# Mutations in a nanobody against cytosine deaminase

The target is cytosine deaminase, or possibly one domain of it. Its site is a largely hydrophobic patch of strands and adjoining loops.

Target sequence: MDSSAQPIRRIASNLLWTPGGIVRNPLLTLAPDGWVVAVGSCSDPDRLAATEFYAGLLVPDFPADYRTAFERLCRDSATPLPELLAQTVTPGGVLVVISGLDYESMRLTSRSQIRRL

The binder is a 124-residue nanobody (VHH), starting from this sequence: EVQLVESGGGVVQPGGSLRLSCAASGFTISDYSMYWYRQAAGIERELIASIFRDGSTNYADSVKGRFTISRDNSENTMYLQMNSLRAEDTGLYYCVKLLFSARVVEVDDELLHWGQGTLVTVSS

Folding the sequences together gives this model.
Amino acid sequence: MDSSAQPIRRIASNLLWTPGGIVRNPLLTLAPDGWVVAVGSCSDPDRLAATEFYAGLLVPDFPADYRTAFERLCRDSATPLPELLAQTVTPGGVLVVISGLDYESMRLTSRSQIRRL
Amino acid sequence: EVQLVESGGGVVQPGGSLRLSCAASGFTISDYSMYWYRQAAGIERELIASIFRDGSTNYADSVKGRFTISRDNSENTMYLQMNSLRAEDTGLYYCVKLLFSARVVEVDDELLHWGQGTLVTVSS
């Protein structure tokens, strides 16, 4: 395995969306090729890259044209975001974090923002 | 509704060969990392073979040189060819799919979709 040869990013957040459900308090390790390697610790790349924290919901496989996709999602603040994401994500997409949600209902609000990681 | 259906397990003598199949539905098998895991009685599950989106593969040291993972994208099916079988290869073999398209070598169970398993018994 070549996970220790290059700087590895460790990204933490409040929530991670997956097709199987929401995972709380995720810690993702990104490989040098930009792919997510693990959630949680695989014991660690020791002397590590600093852990970056982004408040919100991490979403893997988000469309690469993420600003356009996000704008479309924001037009439907009535449907819970996890339901919208199930029809939005695509294999080979990018990792984003979506912030400013109504976390009780998991819905987008007028203050919601997206950031590509 | 992702489904993974393993087949091809059975009883085989040491030194023998067996080919496992995993028929996938509900997704395109070449879009995701796919894995074979095995579990012997009383032992934690072991990742033994991986095939990634780009077709590259990885193997546990315990099976390297004896087992070959492959896939047939037109049949949406993954295979494990097992040669030179030994008693310690006895166990339940699982076909496993990563929930998202990233390349992942080590994963938590929460990120995996598991098949039901097919039993392989190596005994004389």

Numbering runs sequentially along each chain and follows no antibody scheme. The site takes in target Leu16, Thr18, Val23, Val37, Ala38, Val39, Pro60 and Asp61 in strands, and Pro19, Gly20, Asp33, Trp35, Val36, Pro91 and Gly92 in loops. The starting nanobody meets it mainly through CDR3, with some contact from CDR1.

All structures and binding outcomes here come from computation, not measurement. Each design is made from the best design so far and compared with it.

## Leu99Arg

Leu99Arg is predicted to render the nanobody far less potent at binding the target. Leu99, in CDR3, only grazes target Thr18, Pro19 and Gly20, and with arginine there the complex cannot be modelled reliably. A long, charged side chain probably fits poorly beside this uncharged stretch. The starting design stays.

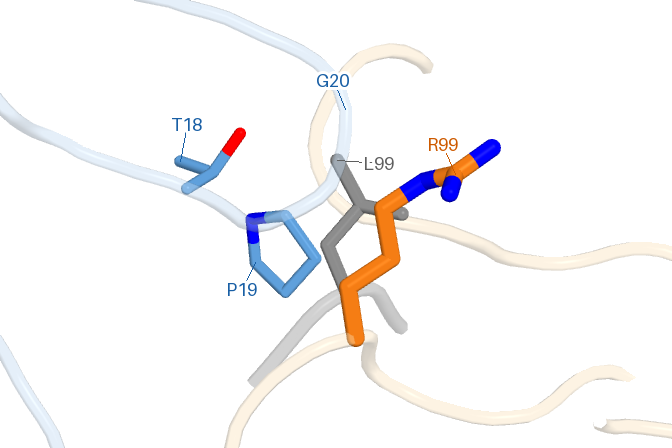
Leu99Arg beside target Thr18, Pro19 and Gly20, with the old side chain in gray, the new one in orange and target residues in blue. Here and below, any dashes link polar atoms that lie close in one sampled model; only those that persist from model to model count as bonds in the text.

## Tyr32Trp

With Tyr32Trp installed, the nanobody is expected to prove a superior binder. This CDR1 position rests against target Pro91 before and after the mutation. Aromatic rings stack well on proline, and the broader indole plausibly covers more of it. Trp32 is carried forward.

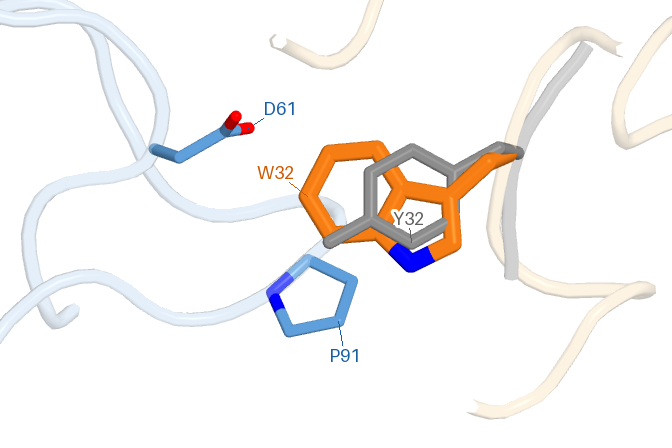
Tyr32Trp with target Asp61 and Pro91.

## Glu110Ala

Calculations indicate that Glu110Ala disfavors complex formation. Glu110, in CDR3, brushes target Val23, whereas alanine makes no lasting contact. So faint a touch hardly explains the result, though the length or charge of glutamate may help position the loop. Glu110 stays.

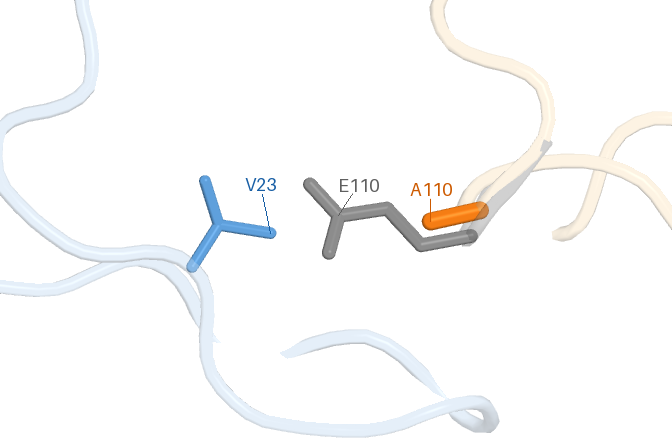
Glu110Ala with target Val23.

## Ser33Ala + Leu111Phe

For the Ser33Ala + Leu111Phe variant, the predicted strength of binding grows. In CDR3, Leu111 leans on target Val39 alone, while phenylalanine spreads across Leu16, Thr18, Val23 and Val39. Binder Glu110 also settles against target Val23. Binder position 33, in CDR1, has no persistent target contact as either residue.

Fuller coverage of the hydrophobic strands by the ring is the likelier explanation, but neither mutation is tested alone. Both are carried forward.

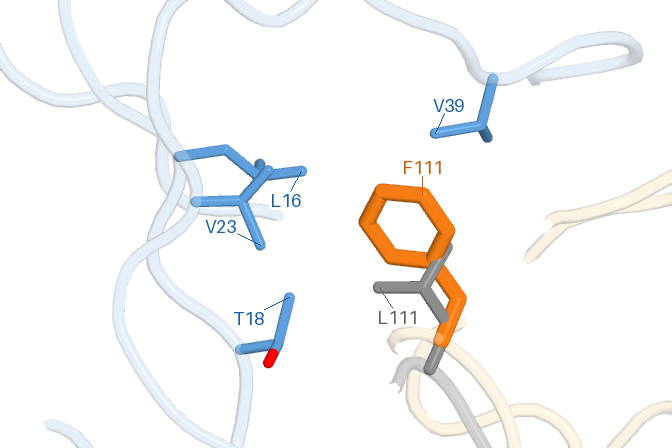
Leu111Phe with target Leu16, Thr18, Val23 and Val39.

## Phe100Ile

The computed read on Phe100Ile is probably a large loss in affinity. Phe100, in CDR3, lies against target Thr18, Val39 and Pro60. Isoleucine keeps Thr18 and Pro60 but no longer reaches Val39, suggesting that hydrophobicity is not enough without the length and flat shape of the ring. Phe100 stays.

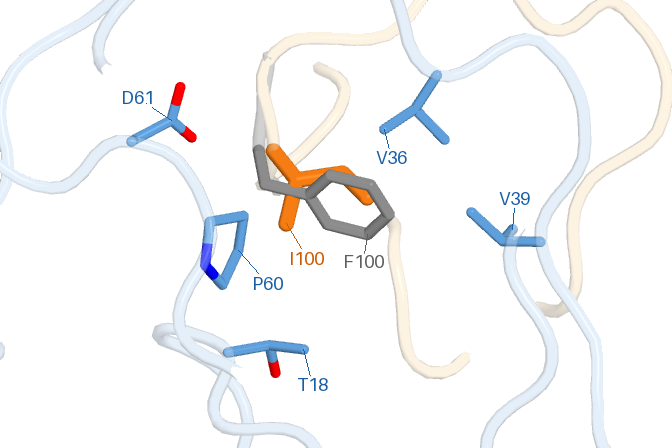
Phe100Ile with target Thr18, Val39 and Pro60.

## Arg103Leu

Arg103Leu renders the nanobody much less potent at binding in the prediction. Arg103, in CDR3, forms a salt bridge with target Asp33, lies along Trp35 and shares a backbone hydrogen bond with Val36. The leucine variant has no dependable placement on the target, perhaps in part because it cannot pair with the aspartate. The mutation is dropped.

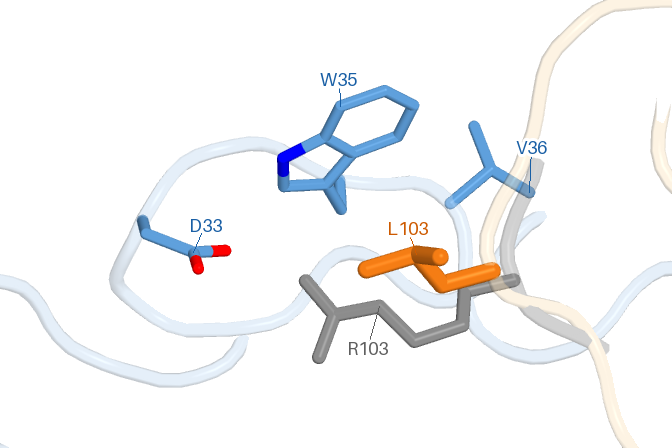
Arg103Leu with target Asp33, Trp35 and Val36.

## Asp31Glu + Ala102Thr

With Asp31Glu + Ala102Thr installed, the nanobody is expected to be a far inferior binder. Beforehand, Asp31 in CDR1 touches target Pro91, and Ala102 in CDR3 sits against target Val36. Afterward, the binding mode is uncertain. A branched, polar threonine could crowd the valine, but this design alone cannot separate the two mutations. Neither is kept.

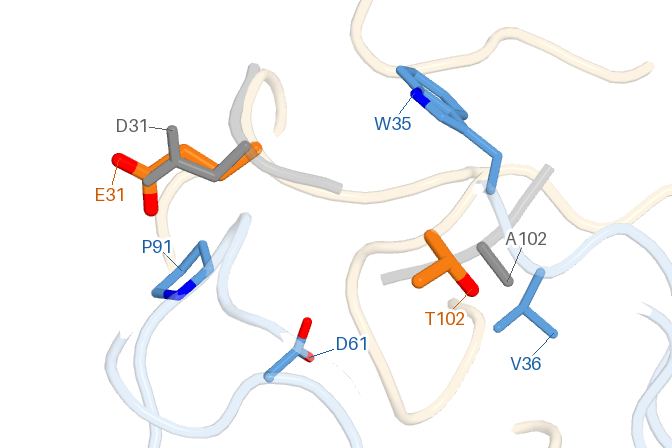
Asp31Glu + Ala102Thr with target Trp35, Val36, Asp61 and Pro91.

## Glu106Gly

Calculations indicate that Glu106Gly favors complex formation. Neither residue at this CDR3 position stays in touch with the target, so contacts do not explain the gain. Glycine may let the loop bend more easily, or losing a negative charge may help near a site that carries aspartates. Gly106 joins the best design so far.

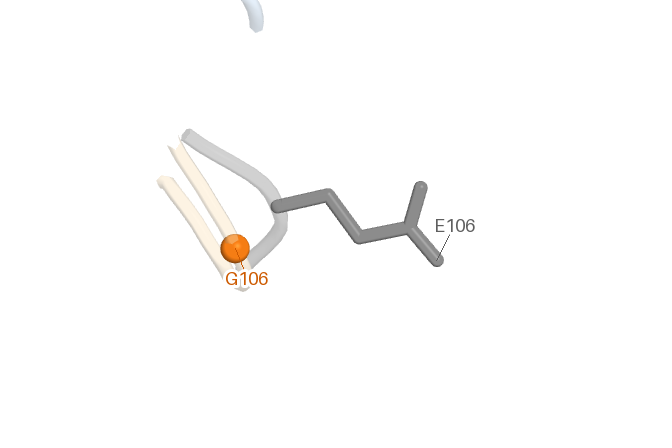
Glu106Gly, with no target residue near enough to be drawn.

## Leu99Val + Phe100Arg

For the Leu99Val + Phe100Arg variant, the modelled strength of binding shrinks sharply. Leu99 skims target Thr18, Pro19 and Gly20, and Phe100 covers Thr18, Val39 and Pro60, but the variant finds no well-defined position. Putting a charge where the ring meets a mostly nonpolar surface is a likely cost, although the shorter valine may contribute. Both mutations are dropped.

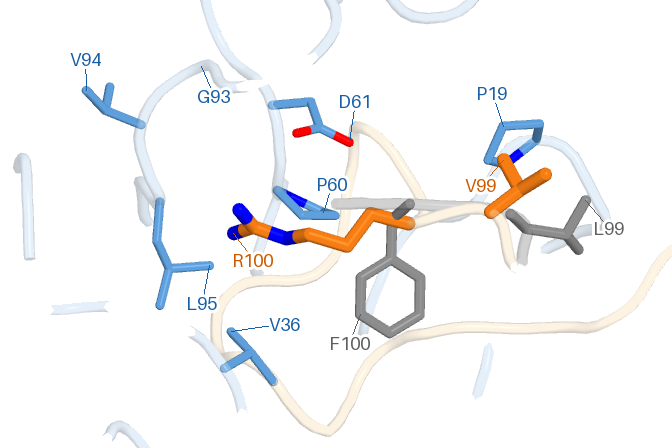
Leu99Val + Phe100Arg laid onto the earlier design's pose, with target residues including Pro19, Val36, Pro60 and Asp61.

## Val104Ile

The prediction for Val104Ile is probably no real difference in affinity. Val104, in CDR3, lies along target Val36, Val37 and Ala38. Isoleucine keeps these neighbors and extends to Val39. Both branched hydrophobic side chains seem to suit this surface, and an added contact need not bring a gain. Val104 stays.

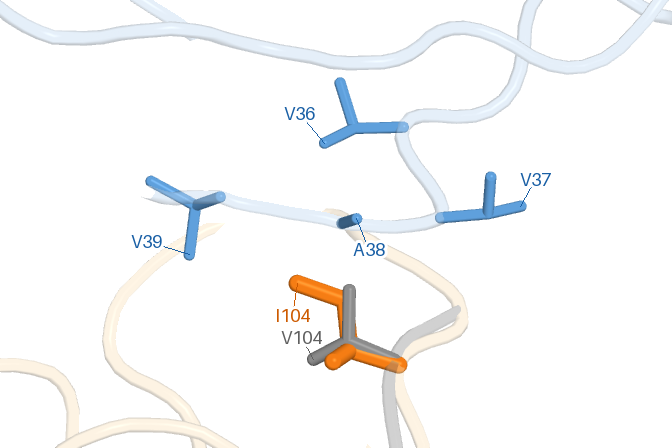
Val104Ile with target Val36, Val37, Ala38 and Val39.

## Phe100Val

Phe100Val is predicted to leave the nanobody far less potent at binding. The ring that spans target Thr18, Val39 and Pro60 gives way to a short side chain, and no convincing complex emerges. Valine is smaller still than isoleucine and presumably leaves this space underfilled. The mutation is not kept.

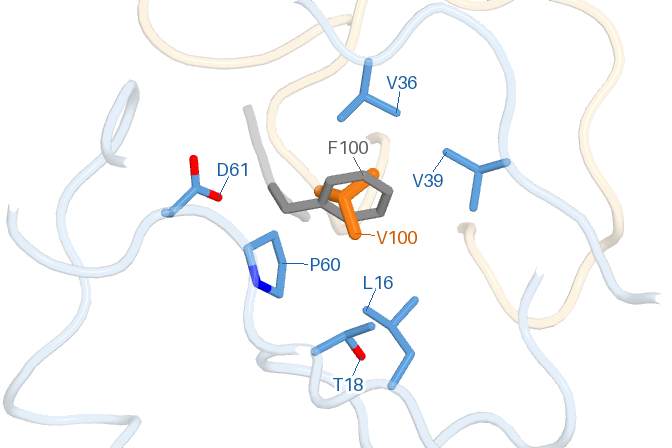
Phe100Val with target Leu16, Thr18, Val39 and Pro60.

## Asp31Glu

With Asp31Glu installed alone, the nanobody is expected to prove a roughly equivalent binder. Either acidic side chain touches target Pro91, so the extra methylene seems to matter little. This points to Ala102Thr as the likely cause of the earlier pair's loss, although the binder has since gained Gly106. Asp31 stays.

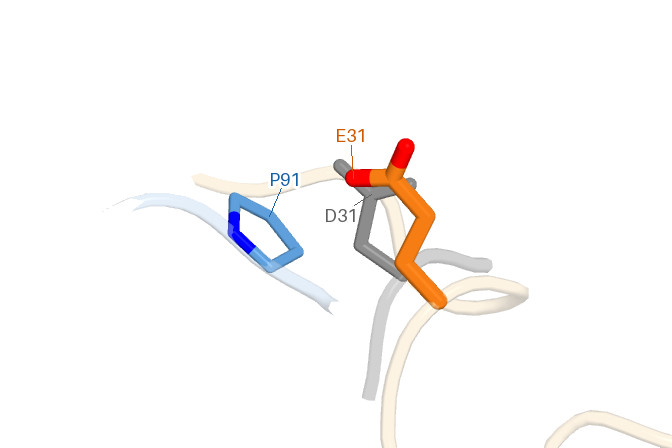
Asp31Glu with target Pro91.

## Ala102Tyr

Calculations indicate that Ala102Tyr strongly disfavors complex formation. The alanine methyl nestles against target Val36, and with tyrosine the nanobody cannot be placed with any certainty. Together with the threonine-containing design, this suggests that the loop runs too close to the target here to admit a larger side chain. Ala102 stays.

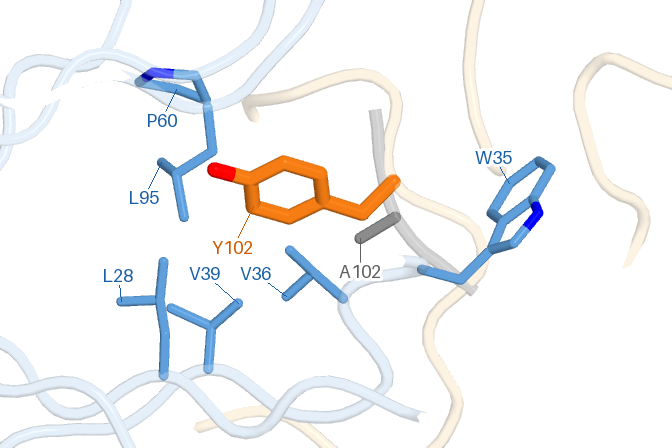
Ala102Tyr with target Trp35, Val36, Val39 and Pro60.

## Ser101Gly + Glu110Asp

For the Ser101Gly + Glu110Asp variant, the computed strength of binding falls steeply. Ser101, in CDR3, touches target Trp35, hydrogen-bonds to Asp61 through both backbone and side chain, and bonds to the backbone of Gly92. Glycine, lacking the hydroxyl, retains only its backbone bond to Asp61. The shorter Asp110 also loses hold of target Val23.

The missing hydrogen bonds look costly, but shortening position 110 was already unfavorable with alanine, so both mutations may contribute. Neither is kept.

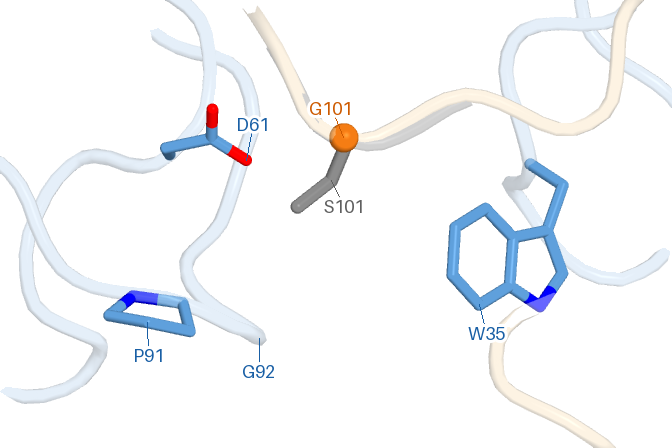
Ser101Gly with target Trp35, Asp61, Pro91 and Gly92.

## Arg103Ile

The computed read on Arg103Ile is probably a large drop in affinity. Isoleucine preserves the contact with target Trp35 and the backbone bond to Val36, but gives up the salt bridge to Asp33. Binder Phe111 also slips off target Thr18, hinting at a shift further along CDR3. Hydrophobic contact apparently cannot replace the charge pair, and Arg103 stays.

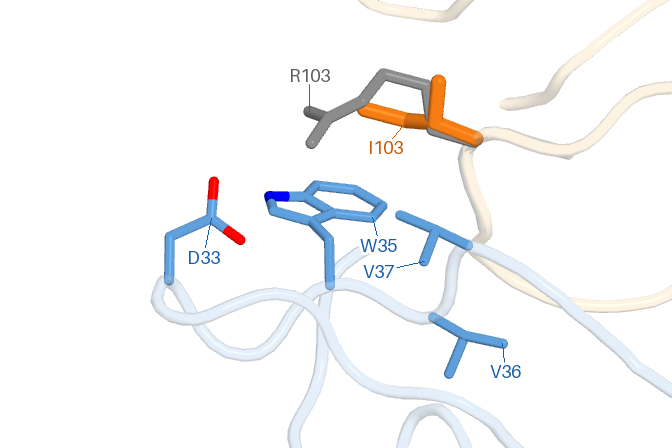
Arg103Ile with target Asp33, Trp35, Val36 and Val37.

## Arg103Leu on the Gly106 background

Arg103Leu, now made with Gly106 present, is again predicted to render the nanobody far less potent at binding. This time the complex is defined well enough to inspect: leucine meets target Trp35 and holds the backbone bond to Val36, while the salt bridge to Asp33 is gone. The parallel with isoleucine supports a role for the charge. The mutation is dropped.

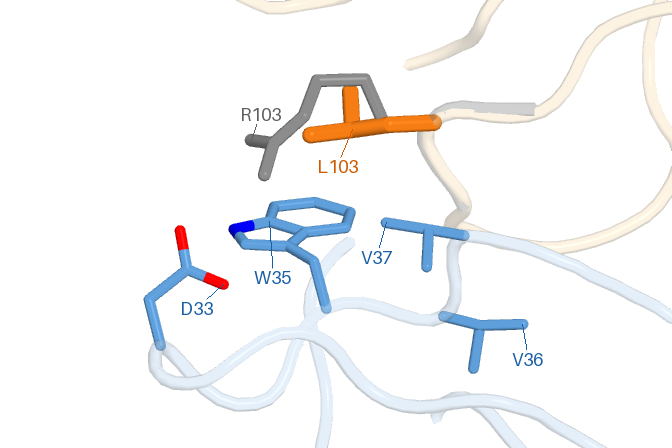
Arg103Leu with target Asp33, Trp35, Val36 and Val37.

## Arg103Asn

With Arg103Asn installed, the nanobody is expected to be an inferior binder, though by less than with leucine or isoleucine. Asparagine keeps the backbone bond to target Val36 but loses both Asp33 and Trp35. Contacts alone do not explain the milder penalty; a polar side chain may simply be better tolerated near the aspartate. Arg103 is retained.

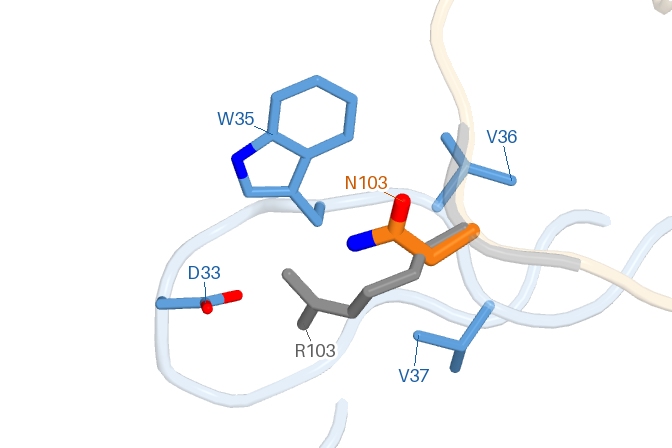
Arg103Asn with target Asp33, Trp35, Val36 and Val37.

## Phe100Tyr

Calculations indicate that Phe100Tyr heavily disfavors complex formation. Tyrosine adds only a hydroxyl to the ring that sits against target Thr18, Val39 and Pro60, yet no trustworthy bound arrangement results. The hydroxyl may lack room, or be buried without a hydrogen-bonding partner. Phe100 stays.

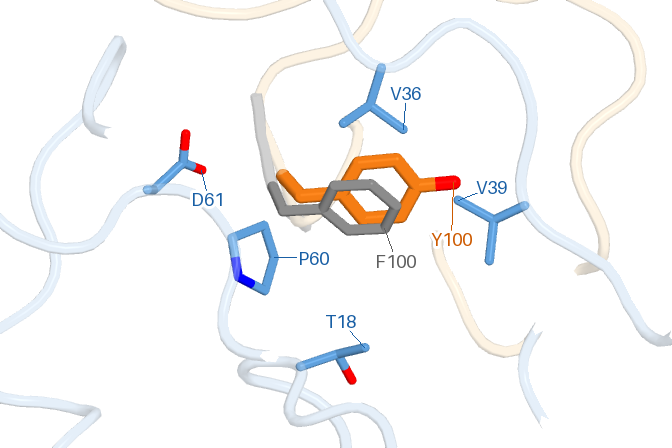
Phe100Tyr with target Thr18, Val39, Pro60 and Asp61.

## Tyr32Trp + Ser33Ala + Glu106Gly + Leu111Phe

The best design overall carries these four mutations. It is predicted to bind far better than the starting nanobody, and its interface is modelled with confidence.

Final sequence: EVQLVESGGGVVQPGGSLRLSCAASGFTISDWAMYWYRQAAGIERELIASIFRDGSTNYADSVKGRFTISRDNSENTMYLQMNSLRAEDTGLYYCVKLLFSARVVGVDDEFLHWGQGTLVTVSS

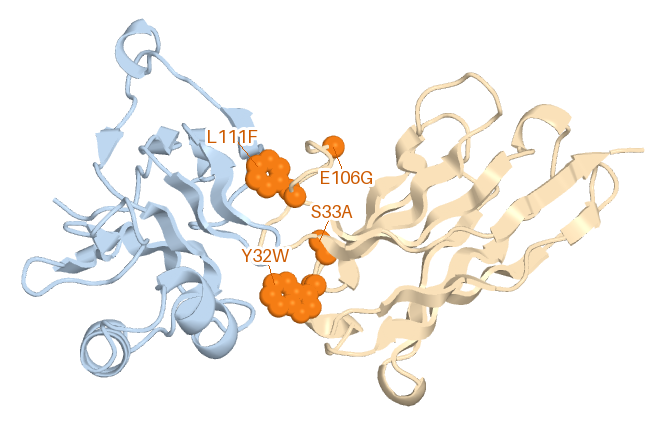
The whole final complex, with the target in pale blue, the binder in pale orange and side chains that differ from the start as orange spheres.

## What this target wants from a binder

The predictions favor an interface carried by binder CDR3 positions 100 to 104. They prefer phenylalanine at 100 against target Thr18, Val39 and Pro60, and serine at 101 to hydrogen-bond with target Asp61 and Gly92. Position 102 does best as a small alanine against target Val36, and 103 as an arginine that pairs with target Asp33 while lying along Trp35. Valine and isoleucine serve about equally at 104.

Around this core, the favored design places large aromatic side chains: Trp32 against target Pro91 and Asp61, and Phe111, introduced together with Ala33, across target Leu16, Thr18, Val23 and Val39. The predictions also prefer glutamate at binder position 110 and glycine at 106, and accept either acidic residue at 31. Binder Arg53, in CDR2, touches target Trp35, but its contribution is untested.

The changes they argue against are smaller aliphatic residues or tyrosine at 100, added bulk at 102, arginine at 99, and uncharged residues at 103, especially hydrophobic ones. They also disfavor shortening Glu110, whether alone or together with removal of the Ser101 hydroxyl.